Q: What is the target?

A: It is a PsbP C-terminal domain-containing protein from a Planctomycetota bacterium, possibly only one domain of it.

Target: MRKARLLFVVFTLLIGCGGSPPGVTEGLGFAIRMPPGWEIKQCNDDVVVALQPKESKDDNFRENVSVVVEDVKEGTELDEYVKRRVRDMKRLSEEFYLWGNSRATLDGMPARRLVYSITFAGIRCKCLAFIALRGSHGYVLTCAAQPHRFDQLFPMFKKCVESFRFK

Q: And the binder?

A: A nanobody, numbered straight along the chain.

Starting binder: QVQLVESGGGLVQAGGSLRLSCAASGFTFSGQLFAWYRQAPGKEREWVAAINELLDLTKYADSVKGRFTISRDNAKNTVYLQMNSLKPEDTAVYYCYVLLRGPYWGQGTQVTVSA

Predicted starting complex, target first:
């Protein structure tokens, strides 16, 4: 019952110390290539957000791509997880409309593709989302835009989704 | 436990200003979606403004654009609503809101704008 003592080492090996490939953003168990020129914000390993360059200081919405990783019970099925998230979005939002809910893959793993409109705190978005499970983690990749900008950004969102990799 | 405590409401003449405060406790303040809503007598609650620091988001209802400003002070865990050029139609109970695992509301603070 004796665990190996962990020595806290502040440094990493310089040799073989490579960053991610250029333009790659990493989080807990994943890597993704965010849209070029978008500002990356990371709250912790569990949440990464890329924001479209700011256009105004006052009344502003920045289109975004986010990856959220959360703990799930082992043995949770994908359909059950997705159903719960959709139910929560309907319950928590002022308005919710599900345009599409289909089987998909995310880095070759089973995923669910959602296209929906949602309003929180008076802010209406159209979203493309991919939901997957891996081990005891749920992964939610969400591409969000104002409804009138969604179609124009969709090719860029698709590229982001296609770049997603589990690590 | 999650708490939102509004203050700063009161009686003010048209054209005047008030600053509402919403002190938050019982959860991590940063990264959350905060908003102000209001409810006038006999009307449904309506959205006024929203802020999310992580998303660099600041949005306003059309009826208050240019007059109201939402802001936050992370050191004080407080969200503000600066209300300028107040009109009688701004008379309402103002509620602070945060979206966590669900919506949480403050108790409300009365704003009364007299002609």
């Amino acid at each position: 019952m004796r665990k190996a003592r962990l020595l806290f080492v502040v440094f990493t090996l310089l040799i073989g110390c490579g960053g991610s490939p250029p333009g790659v953003t990493e989080g807990l168990g994943f890597a993704i290539r965010m849209p070029p020129g978008w500002e990356i914000k990371q709250c912790n390993d569990d949440v990464v957000v890329a924001l479209q360059p700011k256009e105004s200081k006052d009344d502003n919405f920045r289109e975004n791509v986010s990856v959220v990783v959360e703990d799930v019970k082992e043995g949770t099925e994908l359909d059950e997880y997705v159903k719960r998230r959709v139910r929560d979005m309907k319950r928590l939002s002022e308005e919710f409309y599900l345009w599409g809910n289909s089987r998909a893959t995310l880095d070759g793993m089973p995923a669910r593709r959602l296209v929906y409109s949602i309003t929180f705190a008076g802010i209406r978005c159209k979203c493309l989302a991919f939901i997957a499970l891996r081990g005891s983690h749920g992964y939610v990749l969400t591409c969000a835009a104002q409804p009138h900008r969604f179609d124009q950004l969709f090719p860029m969102f698709k590229k982001c989704v296609e770049s997603f990799r589990f690590k | 436990q999650v708490q939102l405590v509004e203050s700063g409401g009161g009686l003010v003449q048209a054209g005047g200003s008030l600053r509402l405060s919403c002190a938050a406790s019982g959860f991590t303040f940063s990264g959350q979606l905060f908003a102000w809503y209001r409810q006038a007598p006999g009307k449904e609650r309506e959205w006024v403004a929203a802020i999310n620091e992580l998303l660099d988001l600041t949005k306003y209802a059309d009826s208050v654009k240019g007059r109201f400003t939402i802001s936050r002070d992370n050191a004080k865990n407080t969200v503000y609503l600066q209300m300028n050029s107040l009109k009688p139609e701004d008379t309402a109970v103002y509620y602070c809101y945060v979206l966590l695992r669900g919506p949480y509301w403050g108790q409300g603070t009365q704003v009364t704008v007299s002609a």

Q: What does the site look like?

A: It mixes grease and charge. Target F120, A121 and I123 form an apolar patch with L92 nearby, while K54 and R62 are positive and D59 and E94 negative. In the starting model, binder W47 and Y37 hold A121 and E94, L33 and L99 cover the apolar patch, and CDR2 reaches the charged loops. All of this is computed, not measured: a structure prediction model supplies the poses, and its scoring of each interface supplies the verdicts on binding.

Q: Take L57K with T58S, in CDR2. What happens?

A: L57 packs on target F61 and I123, and T58 pairs backbone to backbone with N60. Computed binding goes down, and the model no longer places the mutant dependably. A likely reason is that lysine brings charge to an apolar spot.

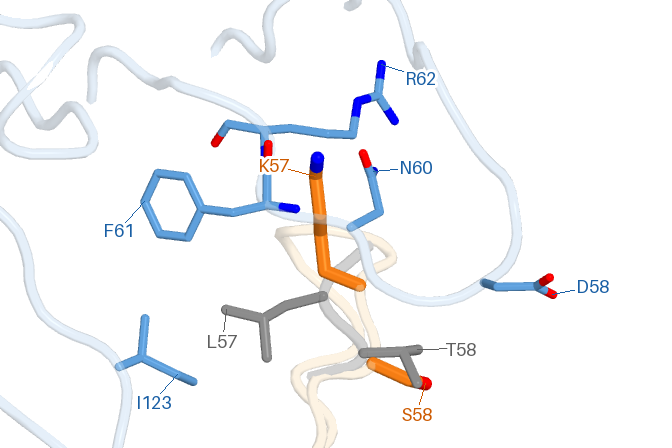
L57K and T58S near target N60, F61 and I123, with the old side chains gray, the new ones orange and the target's residues blue. In every panel, a dashed line is a polar contact in that particular model; the discussion ignores those that don't recur across predictions.

Q: What about D56G with L57V?

A: D56 forms salt bridges with target K54 and R62; L57 sits on F61 and I123. This mutant is expected to hurt binding, and its pose is uncertain. Glycine has no charge to offer the two basic residues, which probably matters, though the pair can't be separated here.

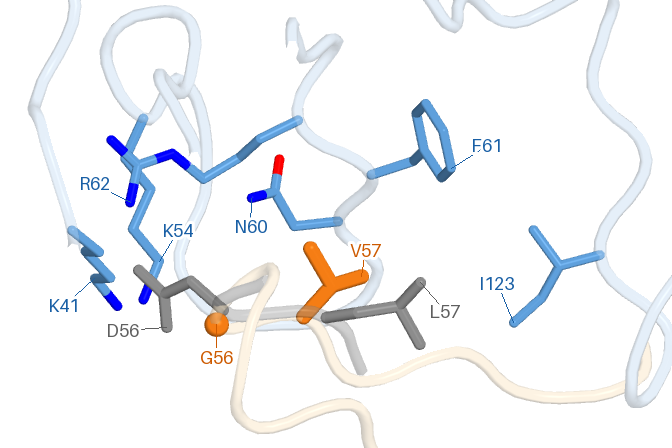
D56G and L57V beside target K54, R62, F61 and I123.

Q: And A50V with L55G?

A: Both old residues touch the target only lightly, A50 at A121 and I123, L55 at V49, L51, R62 and N64. Computed binding goes down again, without a trustworthy pose. Glycine may cost apolar surface at 55, but contacts this light explain little.

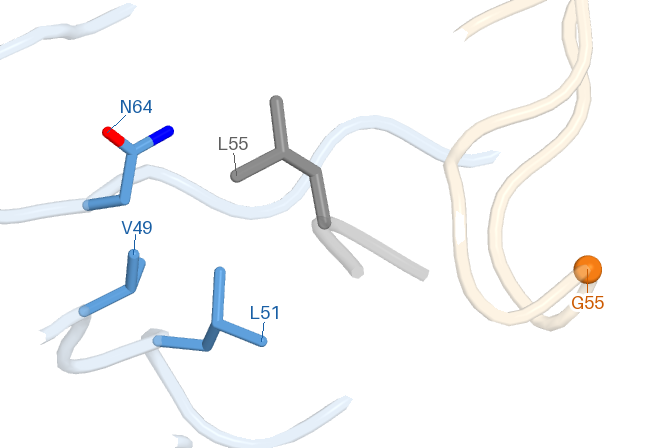
L55G near target V49, L51 and N64.

Q: Now D56W with L57Q?

A: The same two residues change: D56, bridged to target K54 and R62, and L57, on F61 and I123. The prediction is weaker binding, with no reliable placement for either new side chain. Tryptophan is large but uncharged, so it probably can't replace the aspartate's attraction to the basic pair.

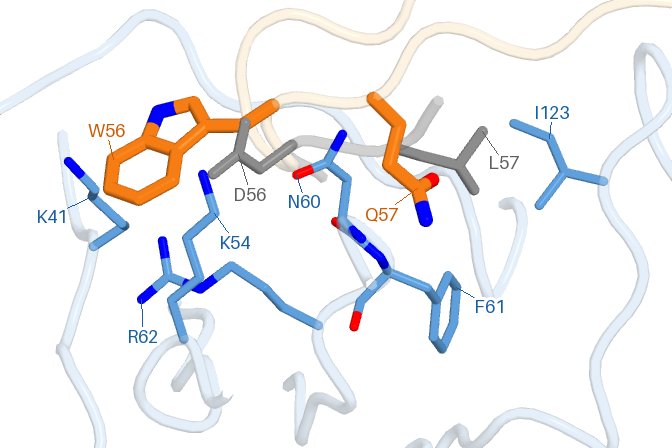
D56W and L57Q by target K54, R62, F61 and I123.

Q: What does G31D with L57V do?

A: G31, in CDR1, has no steady target contact, and L57 still covers F61 and I123. Computed binding goes up by a large margin, so this mutant becomes the best design so far. V57 keeps both apolar contacts, and D31 just grazes T12. Elsewhere, L33 gains I123, A50 gains A121 and L54 gains L51. Valine is smaller but still apolar, which may be why it is tolerated; which change brings the gain is unresolved.

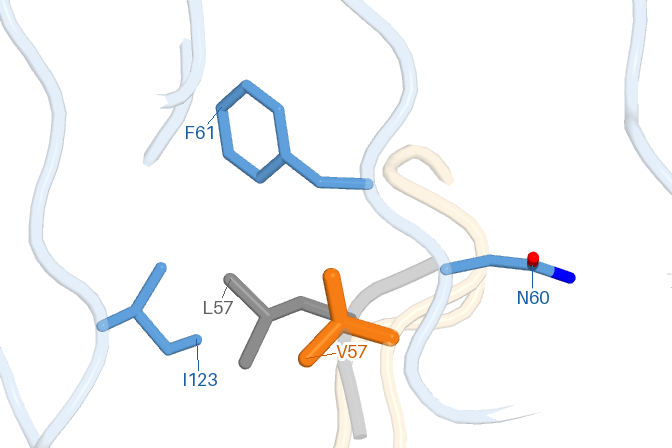
L57V near target N60, F61 and I123.

Q: From there, T28S with D31N?

A: T28 has no steady contact, and D31 only grazes target T12. Even so, computed binding falls steeply and the pose is lost. Asparagine removes the aspartate's negative charge, but contacts this slight don't account for so large a drop.

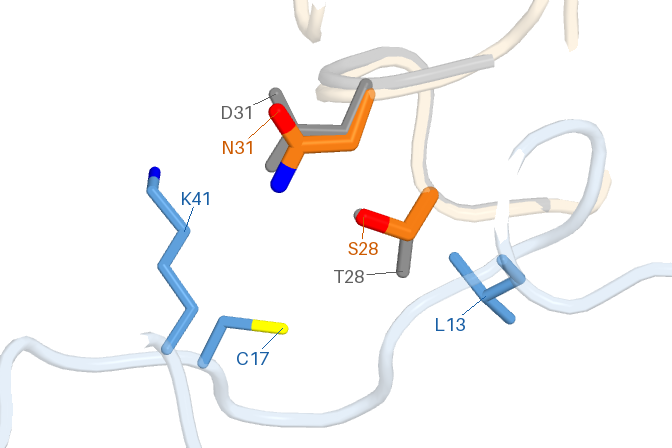
T28S and D31N near target L13, C17 and K41.

Q: S30G with L55P?

A: S30 brushes target L13. L55 now does more than at the start: it packs on V10, F11 and F61 and pairs backbone to backbone with R62. This mutant is expected to hurt binding badly, and no pose can be trusted. Proline's rigid ring plausibly disturbs that backbone pairing.

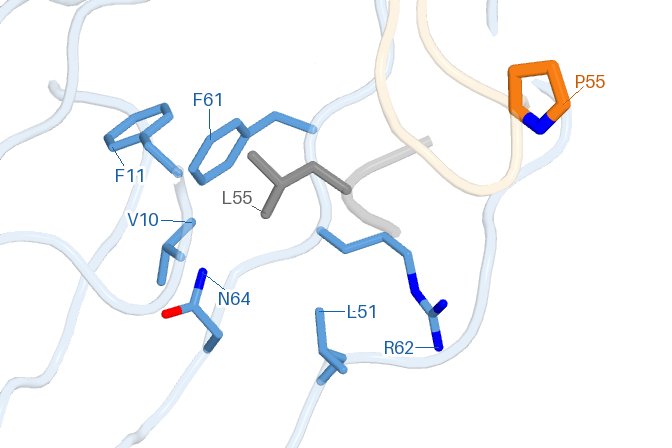
L55P near target V10, F11, F61 and R62.

Q: L33T with L55Y?

A: L33 packs on target F11, F120, A121 and I123, while L55 has the contacts just described. Computed binding goes far down, again without a settled pose. Threonine is smaller and more polar than leucine, a probable poor match for that apolar patch, though tyrosine at 55 may share the blame.

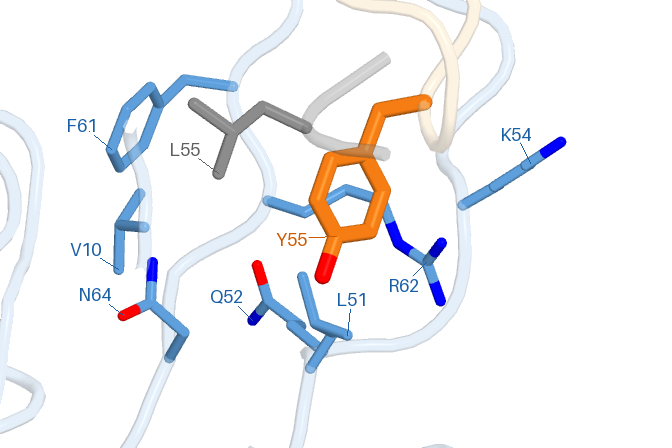
L55Y near target V10, L51, F61 and R62.

Q: Q32T with G102N?

A: Q32 skims target T12 and L13, and G102, in CDR3, skims L92. The predicted loss is large, and neither new residue has a dependable position. Such faint contacts give no clear reason for it.

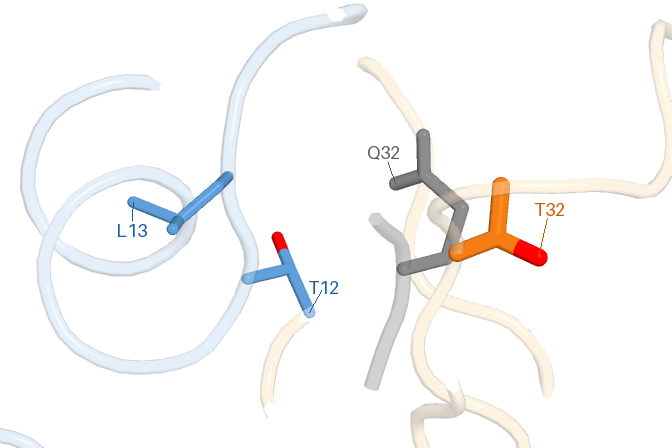
Q32T near target T12 and L13.

Q: Q32R with P103K?

A: Q32 is as before, and P103 lightly meets target L92. Here computed binding goes up, and this mutant is the new best design so far. R32's side chain hydrogen-bonds to the backbone of L14, and K103 packs on L92. The pose also shifts: L33 trades F11 and I123 for L13, A50 leaves A121, and the backbones of E53 and L54 hydrogen-bond to K41. Arginine's length and polarity probably help it reach L14, but the two changes arrive together.

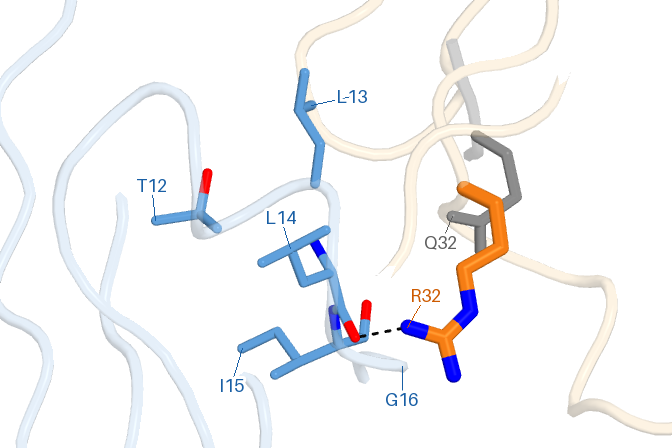
Q32R near target T12, L13 and L14.

Q: Next, L55I with D56E?

A: In the shifted pose L55 packs on target L13, and D56 still bridges K54 and R62. Computed binding goes down. I55 moves to L51; E56 keeps both salt bridges and adds one to K41, yet lies close to E39. That like charge may offset the extra bridge. L33 also loses L13, while L54 gains V49 and V57 gains F61.

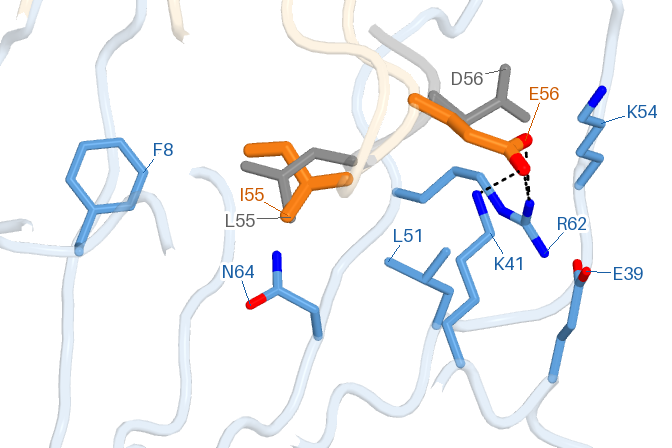
L55I and D56E near target E39, K41, L51, K54 and R62.

Q: D31M with L54W?

A: D31 now packs on target G16 and C17, and its side chain hydrogen-bonds to the C17 backbone. L54 packs on T12, C17 and K41, with a backbone hydrogen bond to K41. The mutant is expected to hurt binding severely, and its pose is unreliable. Methionine's side chain is a poor substitute for aspartate's in hydrogen bonding, which may contribute, as may tryptophan's bulk.

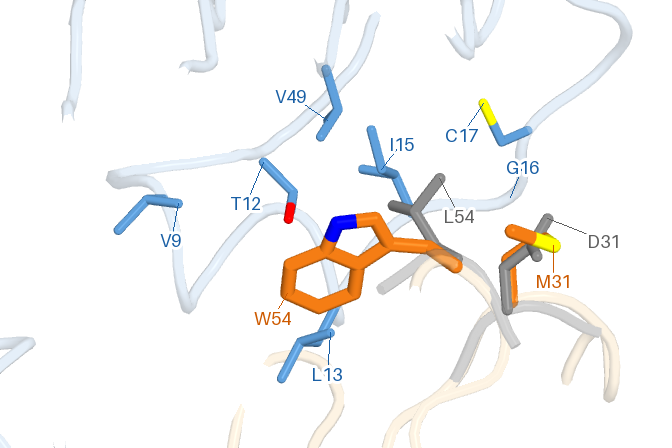
D31M and L54W near target T12, G16, C17 and V49.

Q: R101S with G102D, in CDR3?

A: R101's backbone hydrogen-bonds to target R91, and G102 grazes R91 and L92. Computed binding goes up, making this the best design so far. D102 forms a salt bridge with R91, while S101 only skims L92. L33 returns to F11 in place of L13, Y37 and A50 gain A121, and the backbone bonds from E53 and L54 to K41 disappear. Putting a negative charge beside R91 is the likely benefit, though R101S may contribute.

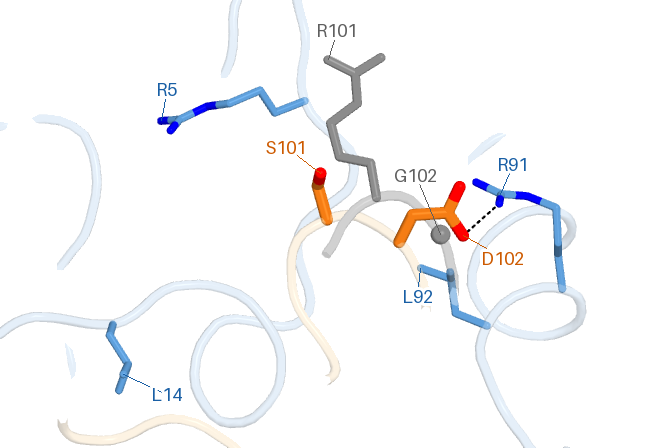
R101S and G102D near target R91 and L92.

Q: T28S with F29L?

A: Neither T28 nor F29 has a steady target contact. Computed binding nevertheless drops far, and the replacements don't touch the target either. Other contacts vanish: R32 on L14, Y37 on A121, and the D56 hydrogen bond to N60. The effect may be indirect, through the shape of CDR1, but the contacts don't settle it.

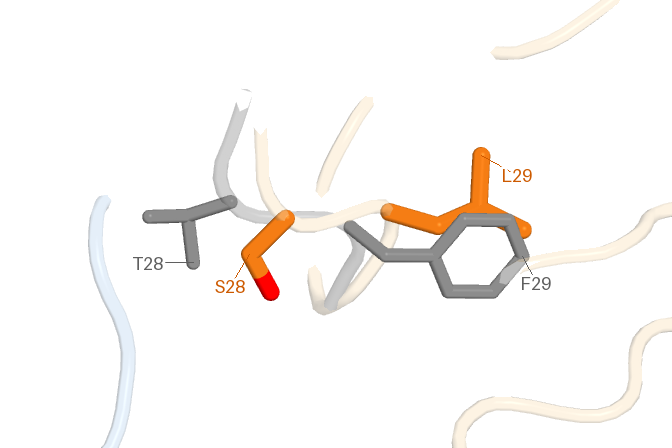
T28S and F29L, with no target residue close enough to be drawn.

Q: R32N with A35V?

A: R32's side chain hydrogen-bonds to the backbone of target T12 and packs on L14; A35 lightly touches A121. The prediction is much weaker binding and no dependable pose. Asparagine is shorter than arginine and probably can't span the same contacts, though valine's extra size at 35 could also matter.

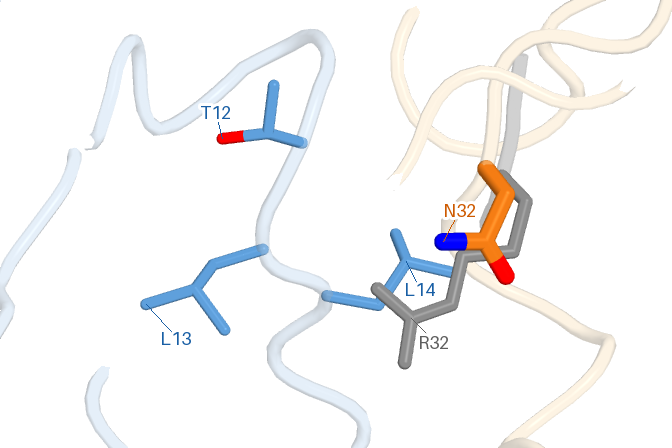
R32N near target T12, L13 and L14.

Q: T58H with D102W?

A: T58 grazes target D59, and D102 holds its salt bridge to R91. Computed binding goes far down. W102 packs on R91 but has no charge to pair with it, a plausible cost. H58 only skims D58, D59 and N60. New salt bridges from D56 to K54 and K65 to D59, plus an L54 backbone bond to K41, don't make up for it; R32 loses L14, Y37 loses A121 and L54 loses L51.

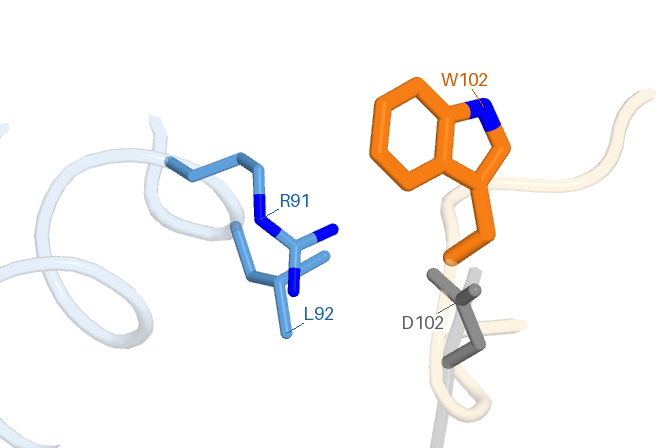
D102W near target R91 and L92.

Q: D31E with R32Y?

A: D31 lightly meets target I15 and K41, while R32 bonds to the T12 backbone and packs on L14. This mutant, too, is expected to hurt binding greatly. E31 packs on I15 and Y32 on L13, but the T12 bond is gone, and L55 leaves F11 and F61. D56 regains salt bridges to K54 and R62, and L54 swaps L51 for a backbone bond to K41. Tyrosine lacks arginine's charge and reach, which may be why it falls short.

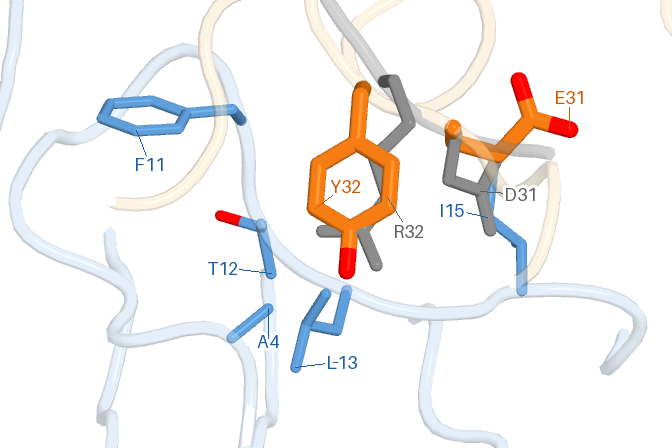
D31E and R32Y near target F11, T12, L13 and I15.

Q: Which design stands best overall?

A: The one carrying G31D, Q32R, L57V, R101S, G102D and P103K. Its computed binding is far above the start's, and its modelled interface is confident. Whether it truly binds is unknown.

Best design: QVQLVESGGGLVQAGGSLRLSCAASGFTFSDRLFAWYRQAPGKEREWVAAINELLDVTKYADSVKGRFTISRDNAKNTVYLQMNSLKPEDTAVYYCYVLLSDKYWGQGTQVTVSA

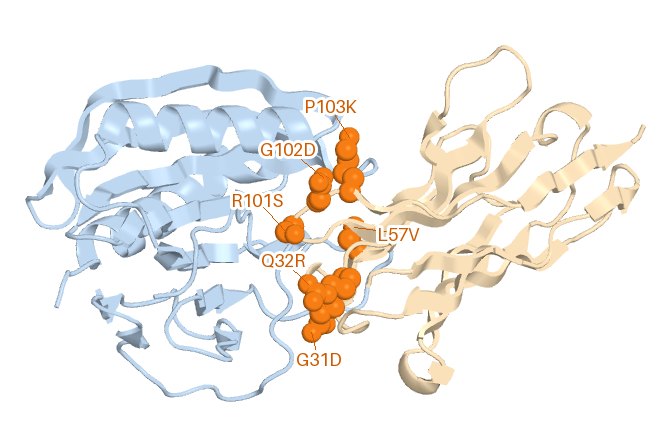
The whole complex, target pale blue and binder pale orange, with the side chains that differ from the start as orange spheres.

Q: So what does this target want from a binder?

A: The predictions favor an apolar core with well-placed charge around it. L33, A50 and L99 cover target F11, F120, A121 and I123, while W47 and Y37 hold A121 and E94. L54 and L55 serve best as leucines: every mutant altering either one is predicted worse, though always alongside a second change. Position 57 wants a modest apolar side chain. Valine sits in the best design, although it also appears in a losing pair, and lysine and glutamine appear only in losing ones.

Charge should answer charge. Aspartate suits 56, near K54 and R62, and 102, opposite R91. Arginine suits 32, where threonine, asparagine and tyrosine all feature in losing pairs, and K103 adds contact with L92. Aspartate is also favored at 31 over asparagine, methionine and glutamate, for reasons the contacts leave unclear.

What to avoid is polar or charged residues at 57, loss of the negative charge at 56 or 102, and glycine, proline or bulky aromatics in the CDR2 tip. Caution also extends to T28 and F29, which touch nothing yet sit in mutants with large predicted losses. Since every mutant pairs two changes, each lesson about a single position remains provisional.